# Designing a minibinder against a helical patch of YokF

A tyrosine sits in the middle of this site on YokF, the SPBc2 prophage-derived endonuclease from Myxococcota, with acidic residues beside it and a methionine and a leucine farther along the helical surface.

Target sequence: MKVFTWIFAGVAGCALALGCDDGPGADEQGCGPAEATVTRVIDGDTIELDSGERVRYLMIDTPESTIEHECWGEEAKAANEALVAGQTVRLRYDEECTDDYDRLLAYVELSGHEINRVMVERGHACVLHIPPNGDAVADEYETLEYEARMLDKGLWAACDPTPCG

Starting minibinder: GKEVPATAEIVKWTDDSITVHVKVTGTDKEFTLTVPASKPKSVEVKVFQTDSGKFVAYAKATSDDETKLVRMDEDQKEPTEVVN

Here is the predicted structure of the unmutated complex.
Amino acid sequence: MKVFTWIFAGVAGCALALGCDDGPGADEQGCGPAEATVTRVIDGDTIELDSGERVRYLMIDTPESTIEHECWGEEAKAANEALVAGQTVRLRYDEECTDDYDRLLAYVELSGHEINRVMVERGHACVLHIPPNGDAVADEYETLEYEARMLDKGLWAACDPTPCG
Amino acid sequence: GKEVPATAEIVKWTDDSITVHVKVTGTDKEFTLTVPASKPKSVEVKVFQTDSGKFVAYAKATSDDETKLVRMDEDQKEPTEVVN
């Protein structure tokens, strides 16, 4: 039996690997940070970063949890908190960097998952597609929402009328 | 995207599955979907068309103990189970 005591370098090949980034970096498009720590969850589709910037999740709209108290709004916020509060997340931007309120528009990734999709899949959010952002993934997001409806996930089981659309 | 009209016929019903044949109304698009489910009591079929125009067929089987959903887009040869 051959015993290999290999100490693998893993993905530490910085000299040969593209995108070896050791510090907080801007994204490739210059929209904002590529990674950041979530310091506050505002609601189901909005977070605040350690930089003080706010991120609005692309492709989704969650029920309101503050002024209107829409059905499932508090549940959507709690679900977002459970996923990302205090975590360092990866931010991926699309064609337009910010909305009219100067929030960063991003896909939020953590541990190999796109949180925007998870929120739709679990029935915490509806799809909100505002072109040109999301044009490449709109069919996928629409399908995730429809499947959450058919499986009676979250707001689709709990709300009548549903707060989406 | 939206639901589009379709017709469906049950072509096989067993203790372990329901198979349906689906035709999208006004098109040449057809699907055959098998929903694996234990002693299914009913099946619901829907076709969804994305904003880009792709058709996706769904079949949902309901039993006393479970709900099972499969999907099949027009590029697939076999349905895929949607995990609950």
């Amino acid at each position: 039996m051959k015993v290999f005591t290999w100490i693998f370098a893993g993905v530490a090949g910085c000299a040969l690997a593209l995108g070896c980034d050791d510090g907080p970096g801007a994204d490739e498009q210059g929209c904002g940070p590529a990674e950041a720590t979530v310091t506050r969850v505002i609601d189901g589709d909005t977070i605040e970063l350690d930089s003080g910037e706010r991120v609005r999740y692309l492709m989704i709209d969650t029920p309101e949890s503050t002024i209107e108290h829409e059905c499932w709004g508090e549940e959507a916020k709690a679900a977002n908190e459970a996923l990302v509060a205090g975590q360092t997340v990866r931010l991926r931007y699309d064609e337009e960097c910010t909305d009219d309120y100067d929030r960063l528009l991003a896909y939020v990734e953590l541990s190999g998952h796109e949180i925007n999709r998870v929120m739709v899949e679990r029935g915490h959010a509806c799809v909100l597609h505002i072109p040109p952002n999301g044009d490449a993934v709109a069919d996928e997001y629409e399908t995730l929402e429809y499947e959450a409806r058919m499986l009676d996930k979250g707001l689709w089981a709990a709300c009548d009328p549903t707060p989406c659309g | 995207g939206k639901e589009v009209p379709a017709t469906a016929e049950i072509v096989k019903w067993t203790d372990d599955s329901i198979t349906v044949h689906v035709k999208v109304t006004g098109t040449d698009k057809e699907f055959t979907l098998t929903v694996p489910a234990s002693k299914p009591k009913s099946v619901e079929v829907k076709v969804f068309q994305t904003d880009s125009g792709k058709f996706v067929a769904y079949a949902k089987a309901t039993s006393d103990d479970e709900t099972k959903l499969v999907r099949m887009d027009e590029d697939q040869k076999e349905p895929t189970e949607v995990v609950n």

All structures and outcomes here are computed, so statements about binding describe the quality of a predicted interface and have not been tested experimentally.

The binder has 84 residues, and every higher residue number below belongs to the target. At the start, binder strands 4 to 6 face the target from D139 to L151. Each round is compared with the baseline, meaning the best design so far.

## The sheet facing Y146, M150 and L151

Round 1 tries L69Y on strand 6, and predicted binding is far weaker. Leucine rests against target M150 and L151, a natural nonpolar match. Tyrosine may be too bulky or polar here, but the variant cannot be placed reliably on the target.

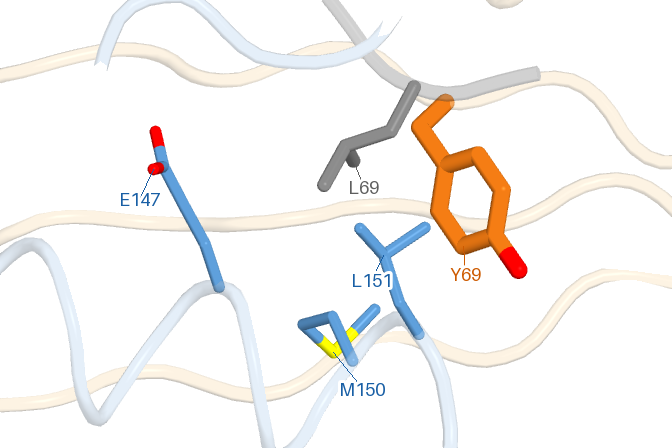
L69Y near target E147, M150 and L151, with the old side chain in gray, the new one in orange and target residues in blue. The close-ups each come from a single predicted structure, whose polar contacts are dashed; the text goes by what most predictions agree on, which may be fewer bonds.

Round 2, F48S on strand 4, scores below the baseline. Phenylalanine lies against target E142 and Y146, whereas serine reaches only Y146. Binder D51 also shifts its backbone hydrogen bond from E142 to D139. Losing the ring's broad surface is the likely cost.

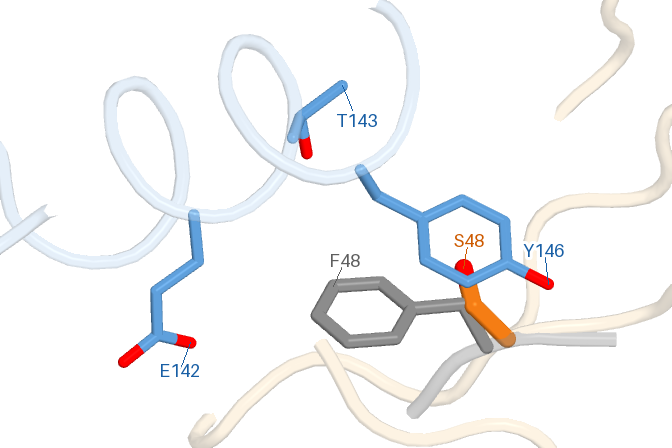
F48S beside target E142, T143 and Y146.

In round 3, V56I on strand 5 makes the modelled interaction much stronger. Valine has no consistent target contact, but isoleucine, one carbon larger, reaches Y146 and probably fills a gap beside its ring. Binder T50 also gains contact with E142, and binder R71 with T143. V56I joins the baseline.

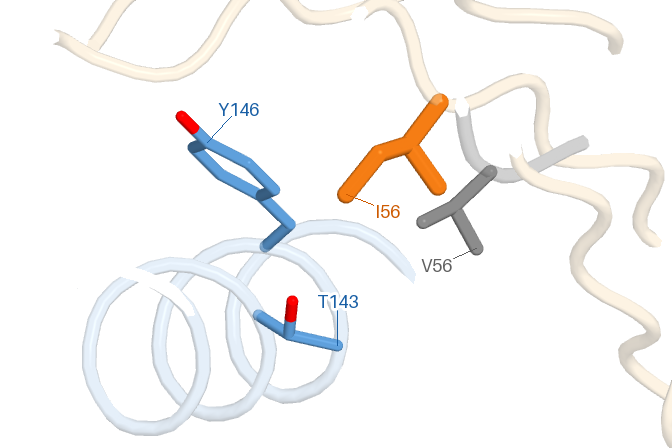
V56I with target T143 and Y146.

## The binder's C-terminal tail

Round 4 introduces V83P, giving a better predicted binder, and the substitution is kept. Valine makes no lasting contact and proline only grazes target L151, while binder R71 loses its contact with T143 and N84 with L151. These contacts do not explain the gain, though proline may help by stiffening the tail.

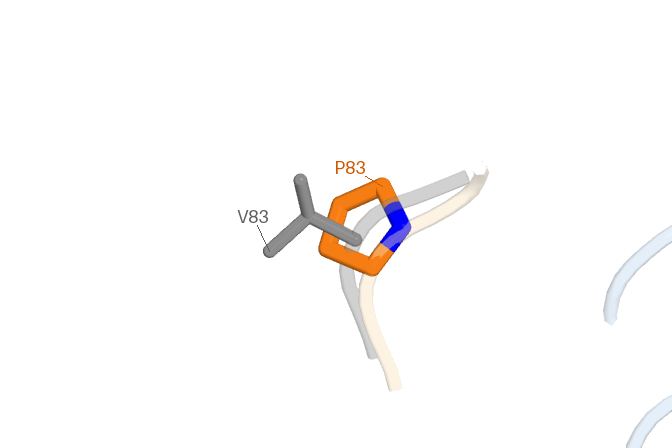
V83P, with no target residue near enough to be drawn.

## Strands 4 and 5 along the helix

Round 5 combines F48Y/Y58D, which is predicted to destabilize the complex greatly. In the baseline both rings touch target Y146 and M150, and Y58 on strand 5 hydrogen-bonds to E147. The variant has no dependable placement. Swapping a ring for a carboxylate beside E147 looks unfavorable, but the two effects cannot be separated.

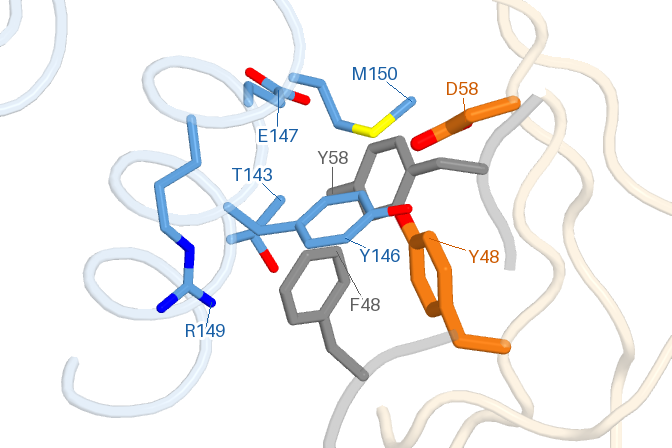
F48Y/Y58D among target T143, Y146, E147, R149 and M150.

Round 6 applies F48S to the current baseline, and predicted binding is much weaker. Phenylalanine now spans Y146 and M150, while serine keeps only Y146. Binder Q49 loses its backbone hydrogen bond to Y146 and K60 its salt bridge to D152, suggesting that the ring helps seat the surrounding sheet.

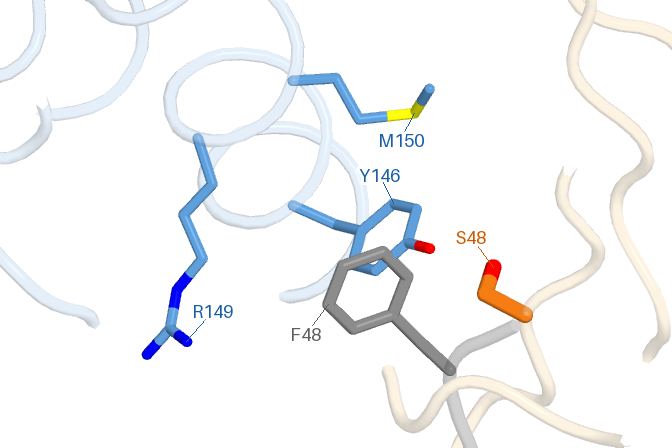
F48S with target Y146, R149 and M150.

With T50Q on strand 4, round 7 scores far below the baseline. Threonine sits against target D139 and hydrogen-bonds to it. The longer glutamine only brushes D139 and T143, and binder D51 moves from E142 toward D139. Glutamine is probably too long to make the same bond.

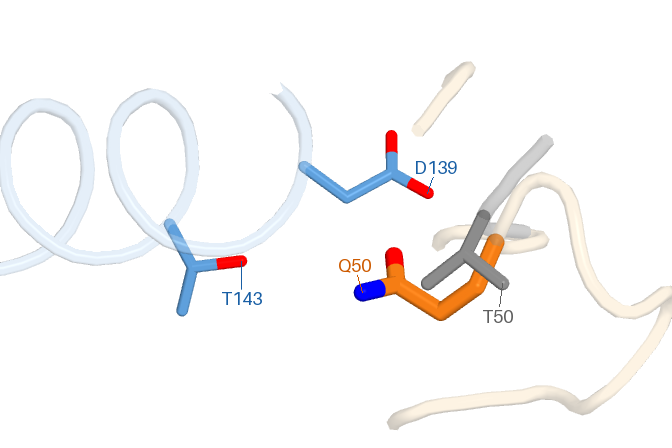
T50Q near target D139 and T143, with the old binder laid onto the new pose.

Round 8 pairs F48Q/T50S and yields a far poorer predicted binder. Glutamine keeps Y146 but loses M150, and serine, despite its hydroxyl, loses the hydrogen bond to D139. Either change could account for the drop.

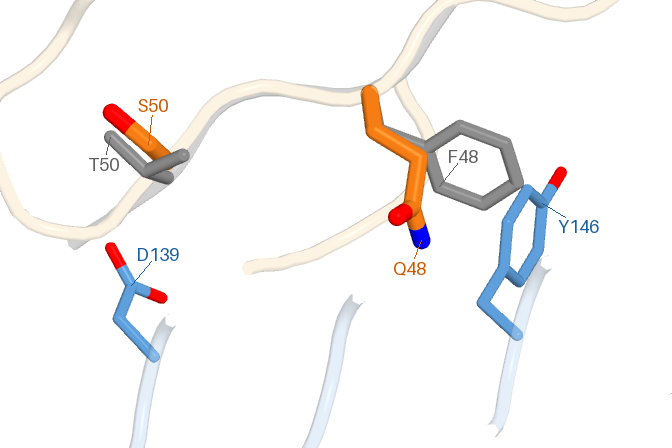
F48Q/T50S near target D139 and Y146, with the old binder superimposed on the new pose.

In round 9, F48Y/V82Y weakens the modelled interaction. Y48 hydrogen-bonds to target E142 and touches T143 and Y146, but leaves M150, against which binder K60 also stops packing. In the tail, Y82 adds a hydrogen bond to valine's existing contact with E147. The new polar bonds apparently fail to repay the lost packing, though neither substitution is isolated.

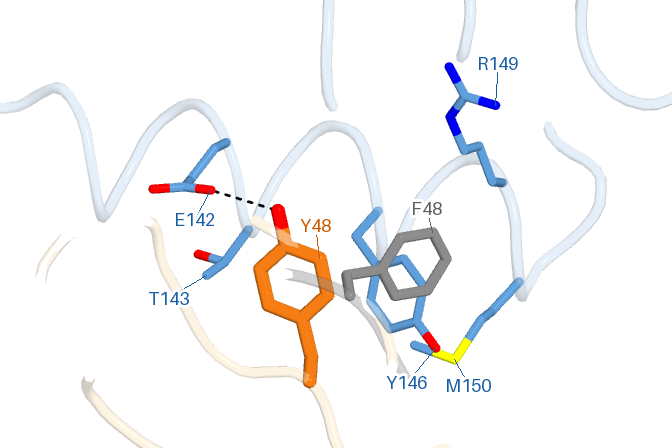
F48Y amid target E142, T143, Y146, R149 and M150.

## The loop beside D139 and E142

Round 10 reverses a charge with D51R, and predicted binding is essentially unchanged. Aspartate sits near the like charge of target E142 while bonding to it through the backbone. Arginine makes a salt bridge there and hydrogen-bonds to H129. However, F48 loses M150, and the Q49 bond to Y146 and K60 bridge to D152 disappear, which may cancel the benefit. The baseline keeps D51.

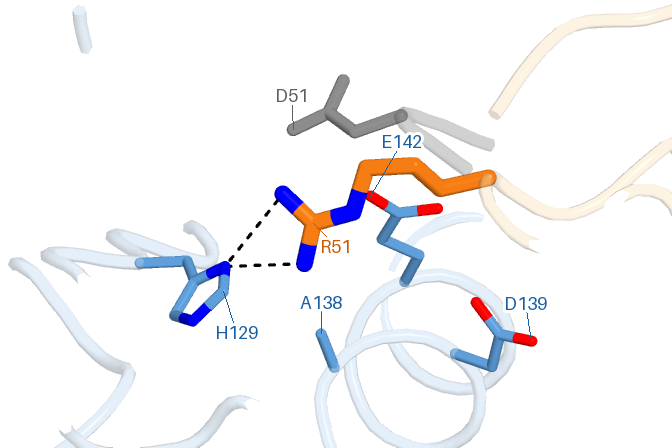
D51R with target H129, A138, D139 and E142.

## Around E147 and M150

Round 11, V11L/Y58F, is predicted to stabilize the complex, and both substitutions carry forward. Position 11 on strand 1 has no steady target contact before or after. F58 gives up the hydrogen bond to E147 but still lies against Y146, E147 and M150, while binder I56 and R71 gain packing contacts. The hydroxyl thus seems dispensable, although the gain cannot be assigned to either substitution alone.

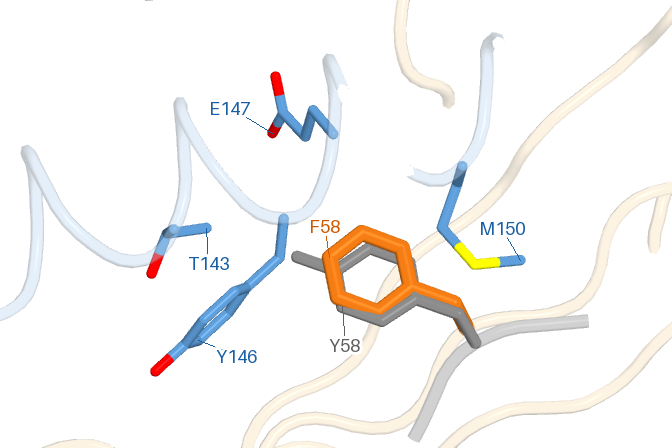
Y58F against target T143, Y146, E147 and M150.

Round 12 brings K46Q/L69R, and predicted binding is weaker. K46 on strand 4 and L69 both lean on target M150 in the baseline. Glutamine only skims Y146 and M150, and arginine retains just L151, so thinner coverage of the methionine is a plausible cause.

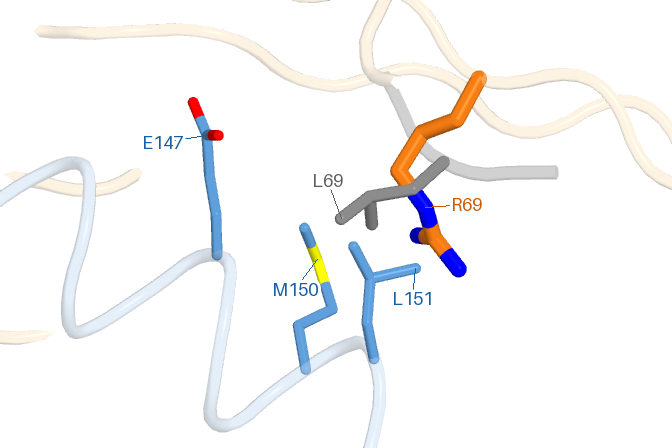
L69R near target E147, M150 and L151.

F48Q alone, in round 13, gives a poorer predicted binder. Glutamine stays on Y146 and hydrogen-bonds to the backbone of E142, but loses M150, and binder I56 comes off Y146. A polar bond seems an inadequate replacement for the ring.

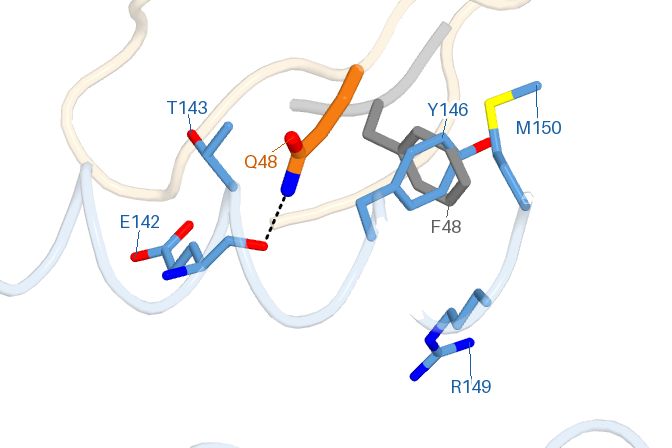
F48Q with target E142, T143, Y146, R149 and M150.

Round 14 tests R71S on strand 6, which scores about level with the baseline. Arginine lies along T143 and E147 and forms a salt bridge with the latter, while serine hardly reaches E147. The bridge appears to add little, as is common for ion pairs exposed to water. R71 stays.

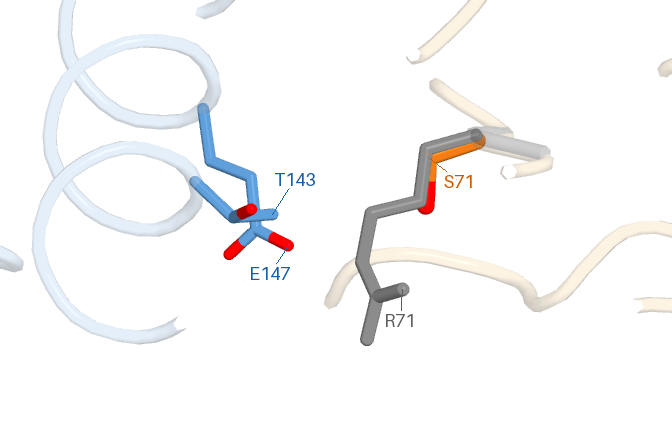
R71S beside target T143 and E147.

## Strand 4 and the edges of the interface

In round 15, F48V/D51L makes the modelled interaction far weaker. Valine touches Y146 without reaching M150, and I56 again loses Y146. L51 removes the like charge near E142 and makes backbone hydrogen bonds to D139 and E142. The missing ring is the likelier cause, given the single substitutions at 48, but leucine may contribute.

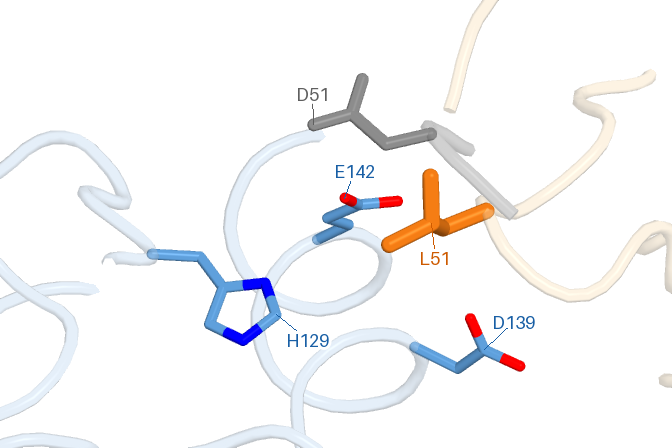
D51L near target H129, D139 and E142.

Round 16, F48W/N84E, scores below the baseline. Tryptophan covers E142 and Y146 instead of Y146 and M150, and the binder's last residue trades contact with L151 for a backbone hydrogen bond to K153. Both positions give up a nonpolar partner, so either may be responsible.

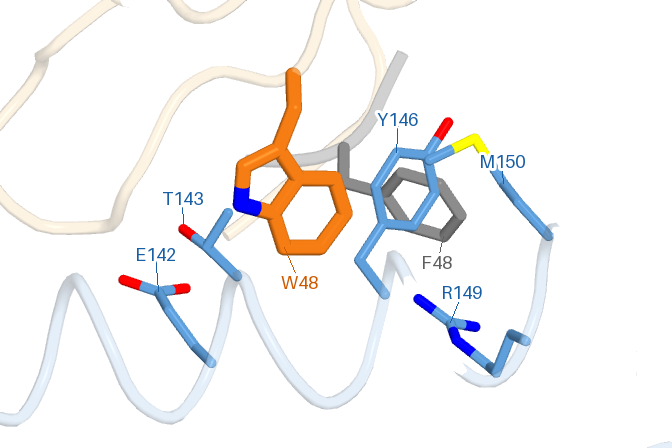
F48W among target E142, T143, Y146, R149 and M150.

Round 17 makes the substitution F48D, and predicted binding is much weaker. Aspartate keeps Y146 but not M150, and binder Q49 and I56 both lose their hold on Y146. Besides removing the ring, it brings negative charge to an acidic surface, which probably adds to the cost.

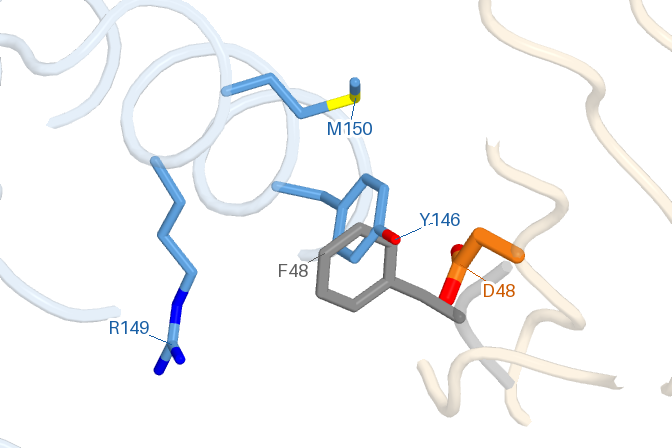
F48D with target Y146, R149 and M150.

With T50N/N84Q in round 18, the modelled interaction stays about as strong. Asparagine preserves threonine's hydrogen bond to D139 and its packing against D139 and E142, and adds a bond to Y146. Q84 touches L151 just as N84 does. The preserved contacts may explain the tie, and neither substitution is kept.

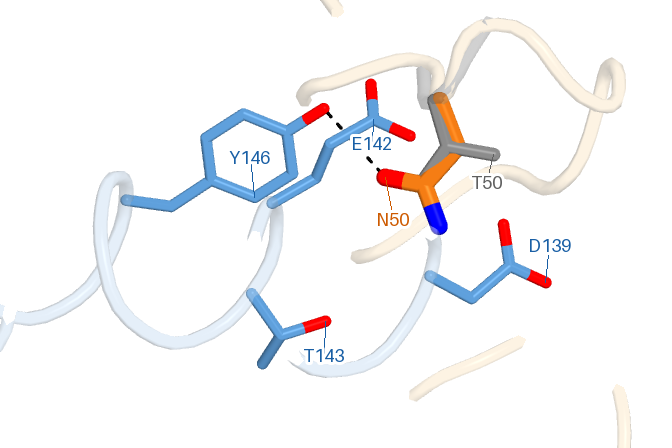
T50N beside target D139, E142, T143 and Y146.

## The interface as a whole

The best design is the round 11 variant, which carries V11L/V56I/Y58F/V83P and is a far better predicted binder than the start.

Its sequence: GKEVPATAEILKWTDDSITVHVKVTGTDKEFTLTVPASKPKSVEVKVFQTDSGKFIAFAKATSDDETKLVRMDEDQKEPTEVPN

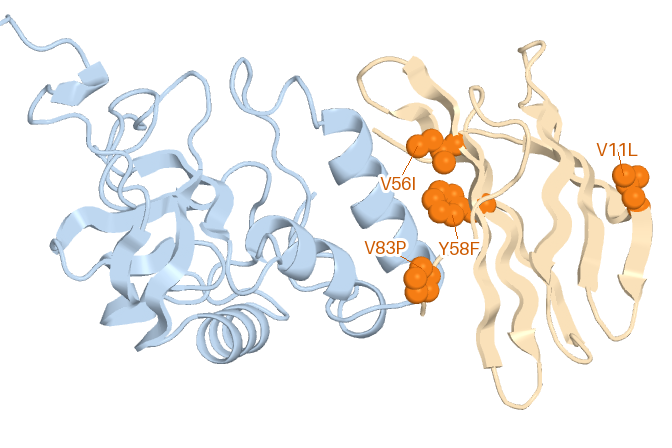
The whole final complex, with the target in pale blue, the binder in pale orange and side chains that differ from the start as orange spheres.

The predictions favor a snug, largely nonpolar surface around target Y146, M150 and L151. On the binder, that means phenylalanine at 48, isoleucine at 56, an aromatic ring at 58 and leucine at 69, with K46 and K60 flanking M150. Every replacement tried at 48 fares worse, though tyrosine, tryptophan and valine appear only alongside other substitutions. Proline is favored at 83, perhaps for the shape it gives the tail.

At the acidic end, the predictions favor a compact side chain at 50 that keeps the hydrogen bond to D139, as threonine and asparagine do. Positions 51 and 71 look more tolerant, since adding or removing a salt bridge there changes little. Avoid small or polar residues at 48, glutamine at 50 and tyrosine at 69, and be wary of acidic residues in the aromatic core or of new hydrogen bonds that cost packing against M150.